The target is a STAS domain-containing protein from Cytophagales.

Target sequence: MEFKVEKNEQFALIELKETSLNQENSADFESIIRKLFREGYGNMIVEFSSIDELDGFGISVIRKANKICLNELGLFIIVTKDQAIIDQLDGAKIEDLTVMPTVQEAIDAVYLNELENDFQSDEDDEYDHGEYGGGASEEDY

Starting minibinder sequence: NNERRRLYLYRRFLRVLRIIYRRLKKSKGDEEEIEEIKRRLKERLMRIINRIENPELRDELIEIADRFFQ

Folding the sequences together gives this model.
Amino acid sequence: MEFKVEKNEQFALIELKETSLNQENSADFESIIRKLFREGYGNMIVEFSSIDELDGFGISVIRKANKICLNELGLFIIVTKDQAIIDQLDGAKIEDLTVMPTVQEAIDAVYLNELENDFQSDEDDEYDHGEYGGGASEEDY
Amino acid sequence: NNERRRLYLYRRFLRVLRIIYRRLKKSKGDEEEIEEIKRRLKERLMRIINRIENPELRDELIEIADRFFQ
């Protein structure tokens, strides 16, 4: 599978050089995602503009990648303007999948997600000071 | 379309403001201490907003943040 990866503190940008994501290359794509996850990247942006064919194996690996990122409070973002691909992804009912038309908007979404996590983490730390939860809450456990 | 995508980004920003609101409601102290907490929260918020590259979105979020912290 041909691709490029650009990395920074907030995200990994994966530029696919393929025209399809299917049974032949979905395992390679999963390996790329899992490698980036092991390297500490919770936010991943996939430039999908070259992809014009997507099958059930491609959808399955996208669902897995999305779950991996969401479990770490990160975003997995597909960048494409191809309406046929967008319609396929919508029809697959992939929970909380983010699709953006440009890399710039995907980066903005990552920054907003990072901001949300930053404020939520401080609230959780203050609230869960003892690690076992609820002791700091005055109202409800 | 662009309107739907902008709505998505606004919804995420509003979730952040909701988290900040809850934190301010839980804050205890005199008026000066509360104002210090507000200033620190606004500064953190503004640091990320200013990294947003879309200038129209950035300017709108700045305006919303300024009104929120009044």

Every structure and every effect on binding described here was computed, not measured.

With Ile20→Tyr in place, predicted binding fell, and the starting design was kept. Ile20, in the binder's first helix, had rested against the target's Phe119. The mutant could not be placed on the target reliably, so its contacts were unknown. A compact aliphatic side chain suits the face of an aromatic ring, and tyrosine may have been too bulky there.

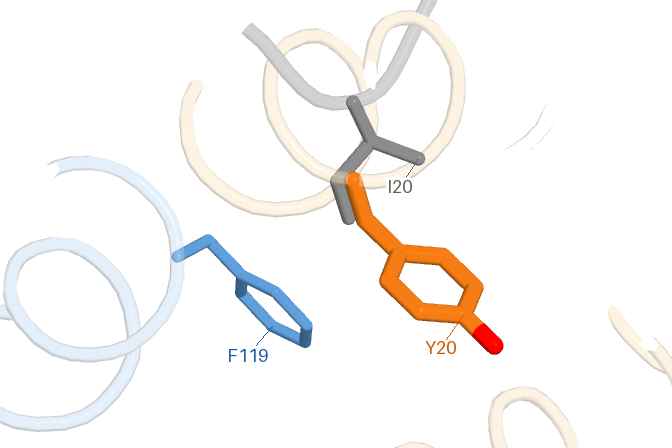
Ile20→Tyr beside the target's Phe119, with the old side chain in gray, the new one in orange and target residues in blue. Dashes in these pictures mark polar contacts in a single prediction; the text counts only contacts that most of the models share.

In silico, the affinity of the Ile52→Glu mutant declined relative to the starting design, which again stayed. Ile52, in the binder's second helix, had lain against the target's Asp108 and Leu112. No dependable complex emerged, but glutamate would plausibly be repelled by the aspartate and make a poor partner for the leucine.

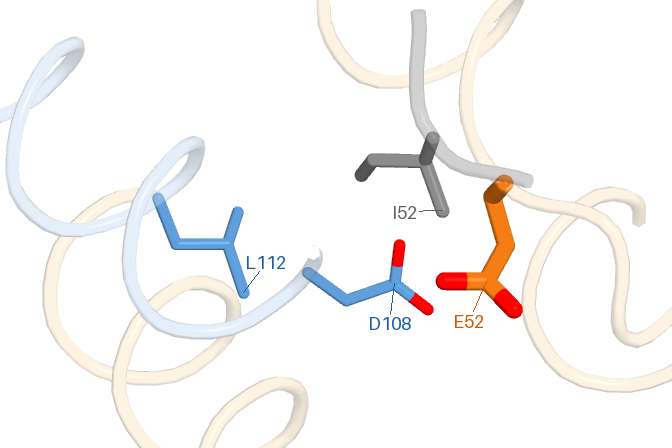
Ile52→Glu laid onto the earlier design's pose, near the target's Asp108 and Leu112.

Once Arg22→His + Ile52→Thr was introduced, the binder was predicted to hold the target more loosely, and the pair was dropped. Arg22, in the first helix, had only grazed the target's Glu123, whereas Ile52 had met Asp108 and Leu112. The mutant's position was uncertain. Threonine offers leucine less nonpolar surface, though the histidine could also have contributed.

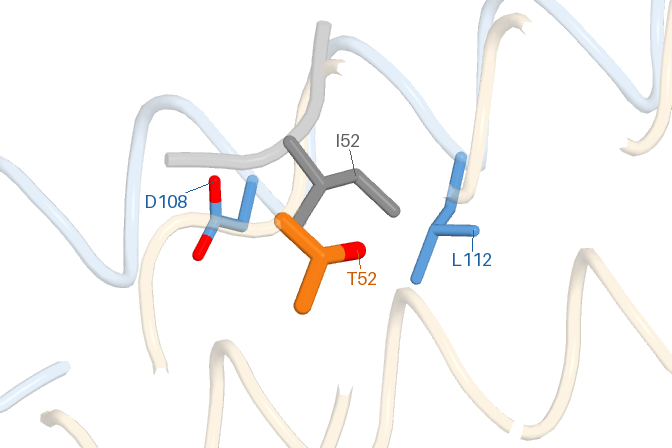
Ile52→Thr laid onto the earlier design's pose, with the target's Asp108 and Leu112.

With Glu53→Leu in place, predicted binding rose sharply, and this mutant became the best design so far. In the loop after the binder's second helix, Glu53 had touched the target's Gln104 and made a backbone hydrogen bond to Asp108. Leucine kept both and also reached Ile107, although the binder's Arg44 lost a hydrogen bond to the backbone of the target's Asp118. The gain probably came from adding nonpolar contact while removing a negative charge beside an acidic surface.

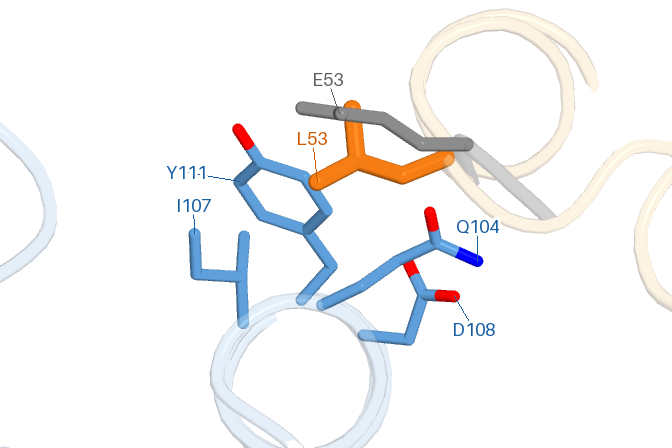
Glu53→Leu among the target's Gln104, Ile107, Asp108 and Tyr111.

The computed affinity of Arg12→Tyr + Ile52→Asn dropped far below that of the best design so far, and neither change was kept. Arg12, in the first helix, had hydrogen-bonded to the target's Asn113 and formed a salt bridge with Glu116. Ile52 had been touching the target's Asp108, Tyr111 and Leu112. No trustworthy arrangement was found, and either the rigid ring or the short polar amide could have been responsible.

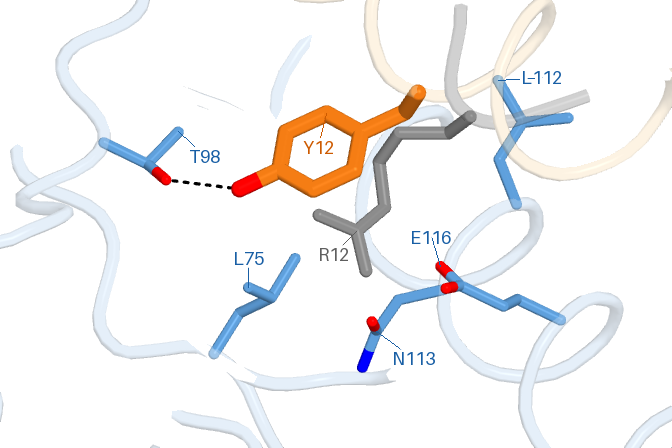
Arg12→Tyr near the target's Leu112, Asn113 and Glu116.

Arg44→His gave a binder expected to grip the target more loosely, so arginine stayed. From the second helix, Arg44 had formed salt bridges with the target's Asp118 and Asp122 while leaning on Phe119. Histidine retained the ring contact and hydrogen-bonded to Asp118, but the salt bridges disappeared. Elsewhere, the binder's Arg22 lost its salt bridge to Glu123, and Arg5 traded a hydrogen bond to the Val99 backbone for a salt bridge with Glu105. A shorter, mostly neutral side chain seemed a poor substitute beside these aspartates.

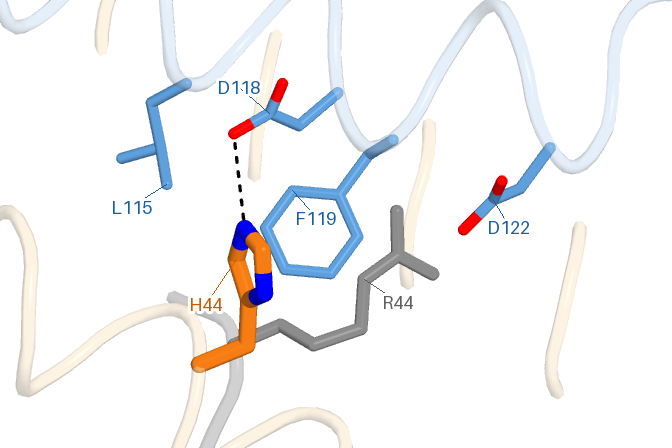
Arg44→His with the target's Asp118, Phe119 and Asp122.

With Arg12→Met + Ile52→Arg in place, modelled binding rose, making this the best design so far. Met12 gave up arginine's hydrogen bond and salt bridge and settled against the target's Ala109, Leu112 and Asn113. Arg52 touched only Tyr111, while the binder's neighboring Leu53 moved onto Leu112 and away from Gln104. Flexible methionine may have suited this partly nonpolar patch, and the loss of a salt bridge was evidently affordable, but neither change could be credited alone.

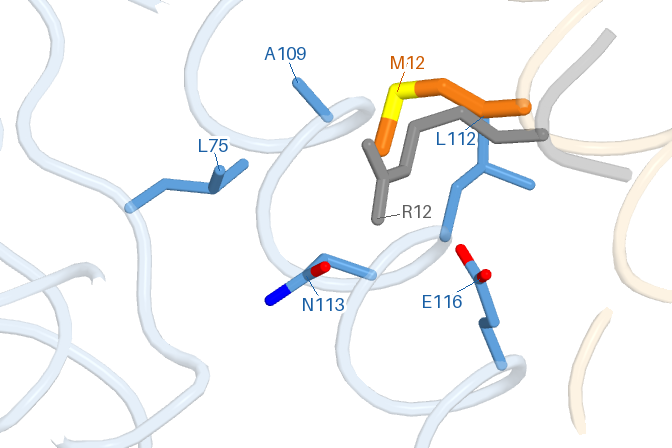
Arg12→Met beside the target's Ala109, Leu112, Asn113 and Glu116.

In silico, the affinity of Lys28→Asn + Asn54→Tyr was on par with the best design so far, and the pair was not adopted. Both were loop positions on the binder. Lys28 had merely brushed the target's Glu131, and asparagine found no lasting partner. Tyr54 reproduced Asn54's contact with Gln104 and its backbone hydrogen bond to Asp108, a bond that needs no particular side chain.

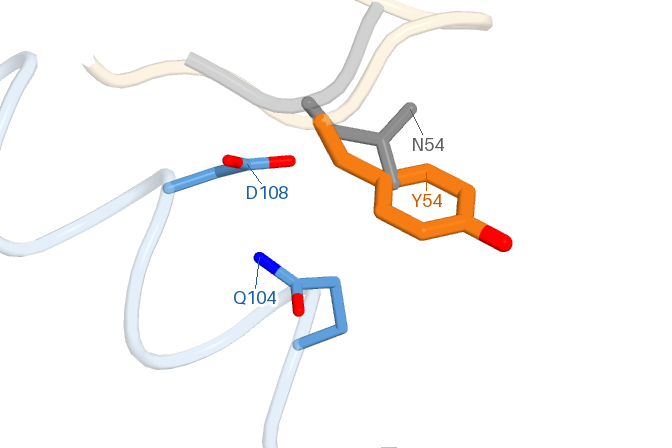
Asn54→Tyr next to the target's Gln104 and Asp108.

Once Arg23→Tyr + Arg44→His was introduced, the binder was predicted to bind far more loosely, and both changes were discarded. Arg23, in the first helix, had formed salt bridges with the target's Asp122 and Glu126, and Arg44 with Asp118 and Asp122. The mutant had no convincing placement. Removing both charges from this acidic stretch may have been too much, and histidine at position 44 had already lowered predicted binding by itself.

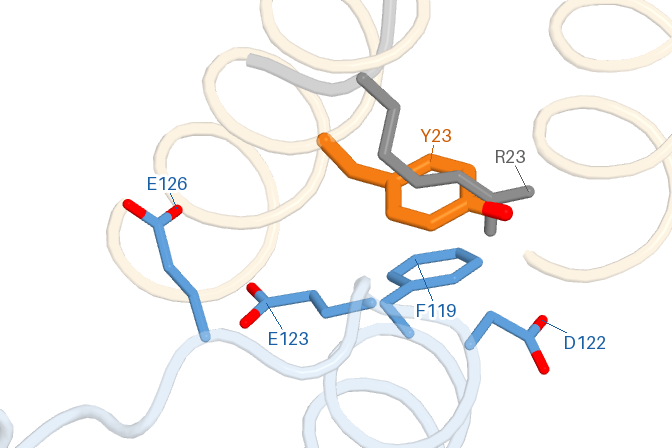
Arg23→Tyr facing the target's Phe119, Asp122, Glu123 and Glu126.

With Leu45→Val + Ile48→Thr in place, computed binding rose, and the mutant became the best design so far. Both changes shrank side chains in the second helix. Leu45 had touched the target's Leu115 and Phe119, whereas valine touched only Phe119. Thr48 kept isoleucine's contact with Leu115, and the binder's Arg23 lost its salt bridge to Glu126. These contacts did not explain the improvement.

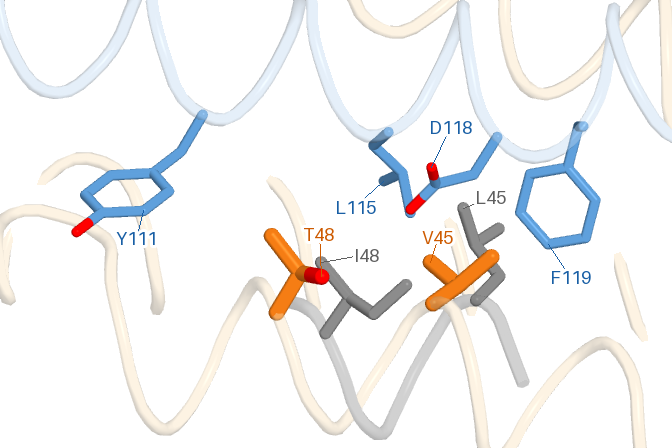
Leu45→Val + Ile48→Thr opposite the target's Tyr111, Leu115, Asp118 and Phe119.

The predicted affinity of Tyr8→Ile + Arg23→Leu improved on the best design so far, so both first-helix changes were carried forward. Ile8 stayed against the target's Met100 but lost tyrosine's contact and hydrogen bond with Thr98. Leu23 replaced a salt bridge to Asp122 with close contact against Asp122 and Glu123. The binder's Ile19 and Arg22 also came to rest on Glu123, and Lys26 on Glu126. A closer fit along the helix may have outweighed the lost polar bonds, though each change's share was unknown.

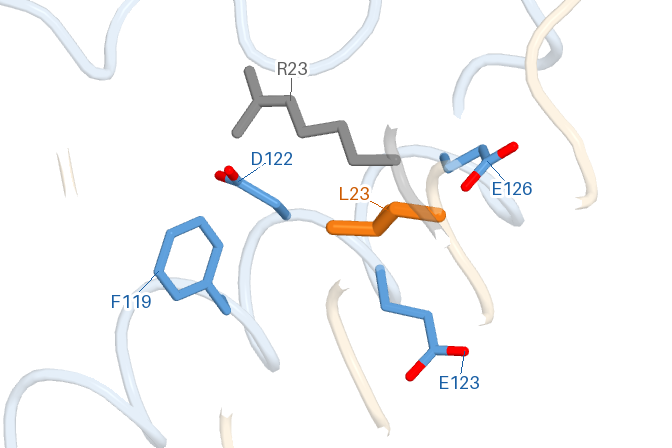
Arg23→Leu with the target's Phe119, Asp122, Glu123 and Glu126.

Glu33→Gly + Asp59→Ala left the binder expected to bind as before, and was not retained. These positions, in the binder's second and third helices, had no steady contact with the target before or after. Removing negative charge away from the interface brought no evident benefit.

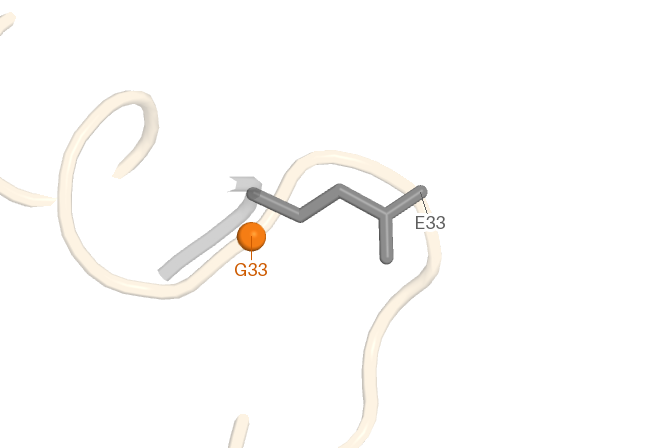
Glu33→Gly, with no target residue close enough to be drawn.

With Lys25→Glu + Arg52→Leu in place, predicted binding stayed level, and the best design so far was unchanged. Position 25, in the first helix, remained clear of the target. Leu52 added the target's Asp108 and Leu112 to arginine's contact with Tyr111. However, the binder's Phe13 lost Leu112, and Leu9 and Leu53 lost their packing against Asp108. Contacts seemed to have been redistributed with little net effect.

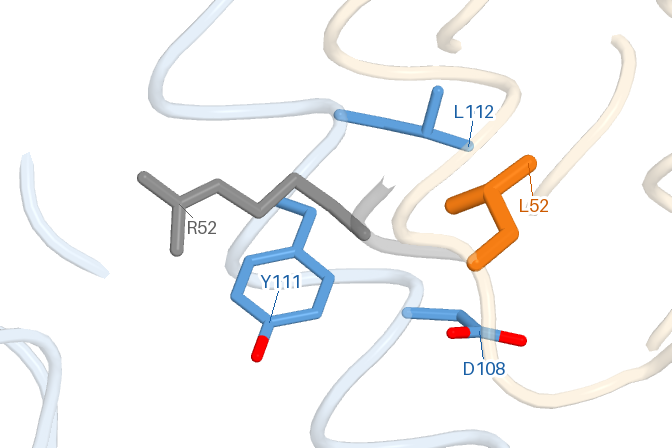
Arg52→Leu among the target's Asp108, Tyr111 and Leu112.

In silico, the affinity of Val16→Trp + Lys26→Tyr declined steeply, and the pair was set aside. In the first helix, Val16 had nestled among the target's Leu115, Glu116 and Phe119, while Lys26 had touched Glu126. The mutant could not be positioned with confidence. Tryptophan probably overfilled the space that valine had occupied, although the loss of lysine may also have mattered.

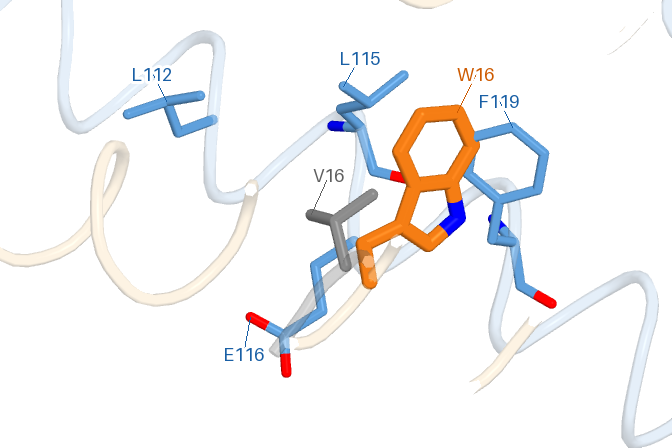
Val16→Trp laid onto the earlier design's pose, with the target's Leu112, Leu115, Glu116 and Phe119.

Once Asp30→Ser was introduced, the binder was predicted to hold the target much as before, so aspartate stayed. This position lay in the loop between the binder's first two helices, where neither side chain engaged the target steadily.

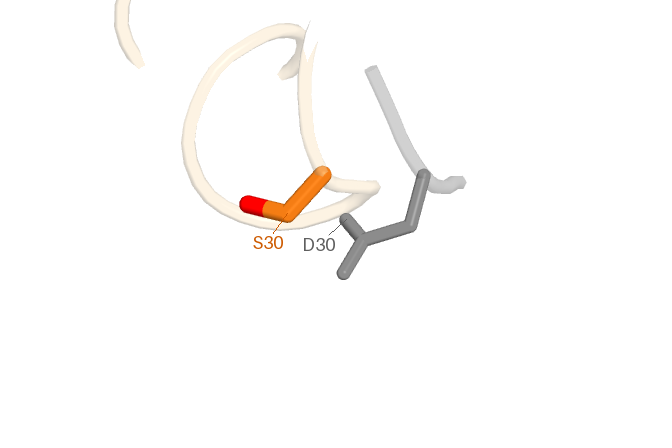
Asp30→Ser, with no target residue near enough to appear.

With Ile19→His + Arg47→Ala in place, modelled binding fell, and neither change was kept. Ile19, in the first helix, had lain against the target's Phe119, Gln120 and Glu123. Histidine kept Gln120 and hydrogen-bonded to Glu116 and Glu123, but left Phe119, which the binder's Leu23 now touched. Position 47, in the second helix, had no stable partner in either form. The new hydrogen bonds apparently did not repay the lost nonpolar contact, though removing arginine's charge could have contributed.

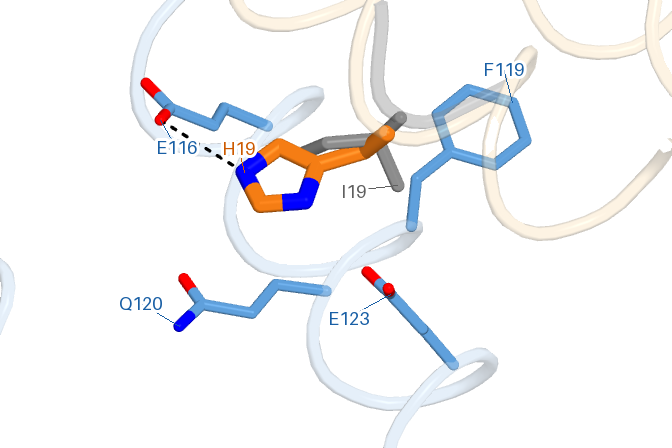
Ile19→His beside the target's Glu116, Phe119, Gln120 and Glu123.

The computed affinity of Arg5→Leu + Arg44→Glu fell well below that of the best design so far, and both arginines were retained. Arg5, early in the first helix, had hydrogen-bonded to the backbone of the target's Val99. Leucine touched Met100 and Pro101 but could not make that bond. Glu44 still met Phe119, yet lost the salt bridge to Asp122 and brought a negative charge close to both Asp118 and Asp122. Repulsion was a likely cause, possibly compounded by the missing hydrogen bond.

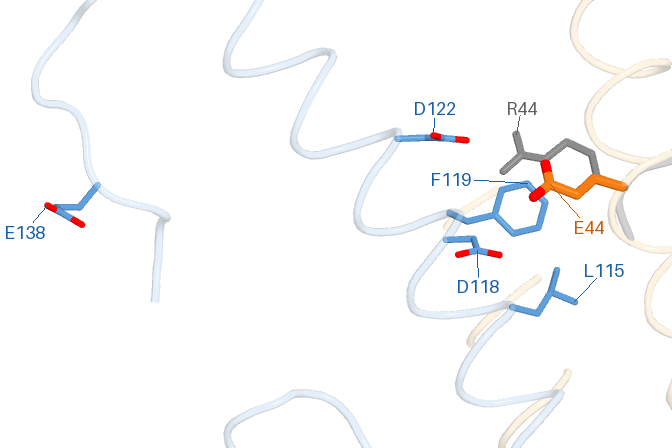
Arg44→Glu near the target's Leu115, Asp118, Phe119 and Asp122.

Arg6→Gln + Lys28→Glu gave a binder expected to bind about as tightly as before, and was not taken forward. Arg6, in the first helix, had only skimmed the target's Glu105, and glutamine made no lasting contact. Loop position 28 had no steady partner with either charge. Charge seemed to matter little at these fringes.

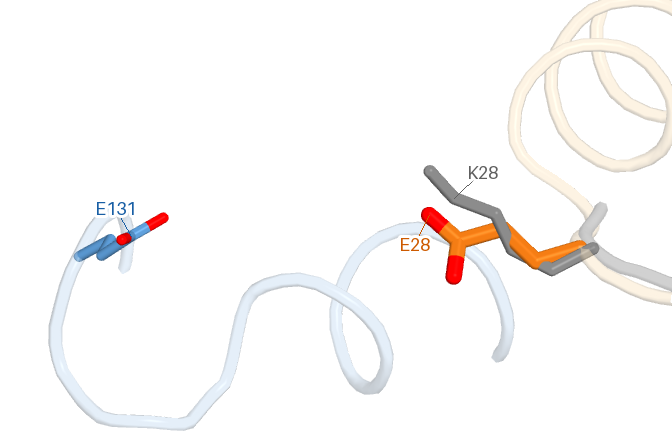
Lys28→Glu with the target's Glu131.

With Ile19→Phe + Lys26→Arg in place, predicted binding fell sharply, and the pair was discarded. Phe19 touched the target's Glu116 and Gln120 but lost isoleucine's contacts with Phe119 and Glu123. Arg26 did not keep lysine's contact with Glu126, and the binder's Arg22 no longer rested on Glu123. Like histidine, phenylalanine at position 19 failed to meet Phe119, suggesting that a ring fitted poorly there, although neither was tested alone.

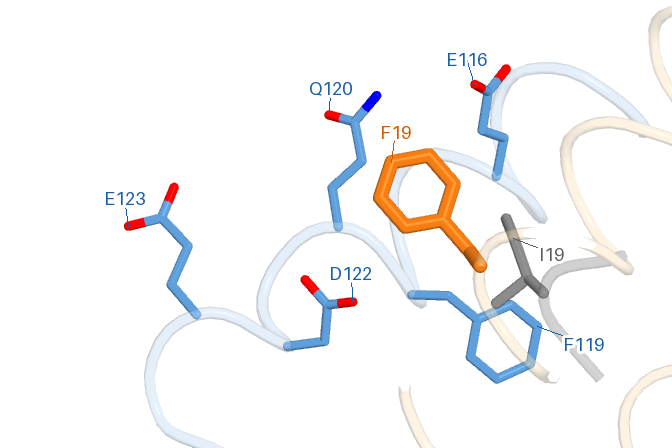
Ile19→Phe among the target's Glu116, Phe119, Gln120 and Glu123.

The best design overall carried Tyr8→Ile + Arg12→Met + Arg23→Leu + Leu45→Val + Ile48→Thr + Ile52→Arg + Glu53→Leu. It was predicted to bind far better than the starting design, with a confidently modelled interface.

Final sequence: NNERRRLILYRMFLRVLRIIYRLLKKSKGDEEEIEEIKRRLKERVMRTINRRLNPELRDELIEIADRFFQ

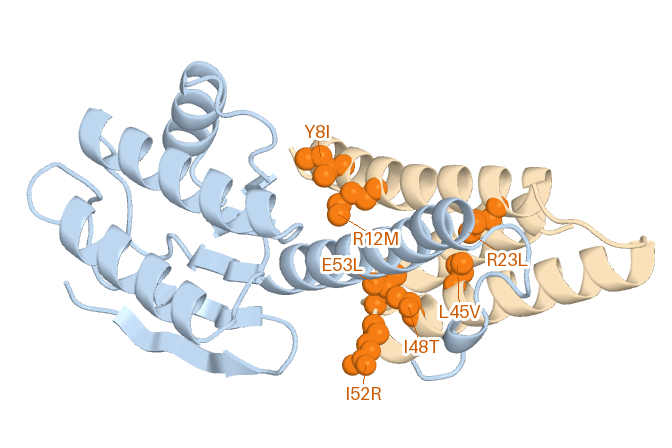
The whole final complex, with the target in pale blue, the binder in pale orange and side chains that differ from the start as orange spheres.

The predictions favored a binder that covered the nonpolar face of the target's acidic helix with modestly sized side chains. The binder's Val16, Ile19, Ile20, Leu41 and Val45 surrounded the target's Phe119, with Val16 and Thr48 on Leu115. Its Leu9, Met12, Phe13 and Leu53 covered Leu112, and Ile8 and Leu9 met Met100. Leucine in place of glutamate at position 53 was the clearest single gain. Position 52 accepted arginine or leucine against the target's Tyr111.

Positive charge was favored at particular sites, most clearly the binder's Arg44 beside the target's Asp122. The final model also paired the binder's Arg4 with Asp90, Arg15 with Glu116 and Arg22 with Glu123, while Arg5 bonded to the Val99 backbone. The arginines at positions 12 and 23 could give way to methionine and leucine.

The predictions argued against acidic side chains at binder positions 44, 52 and 53, histidine at 44, short polar side chains at 52, and new rings at 12, 16, 19, 20 and 23. Of those rings, only the one at position 20 was tested alone, so the others were less certain.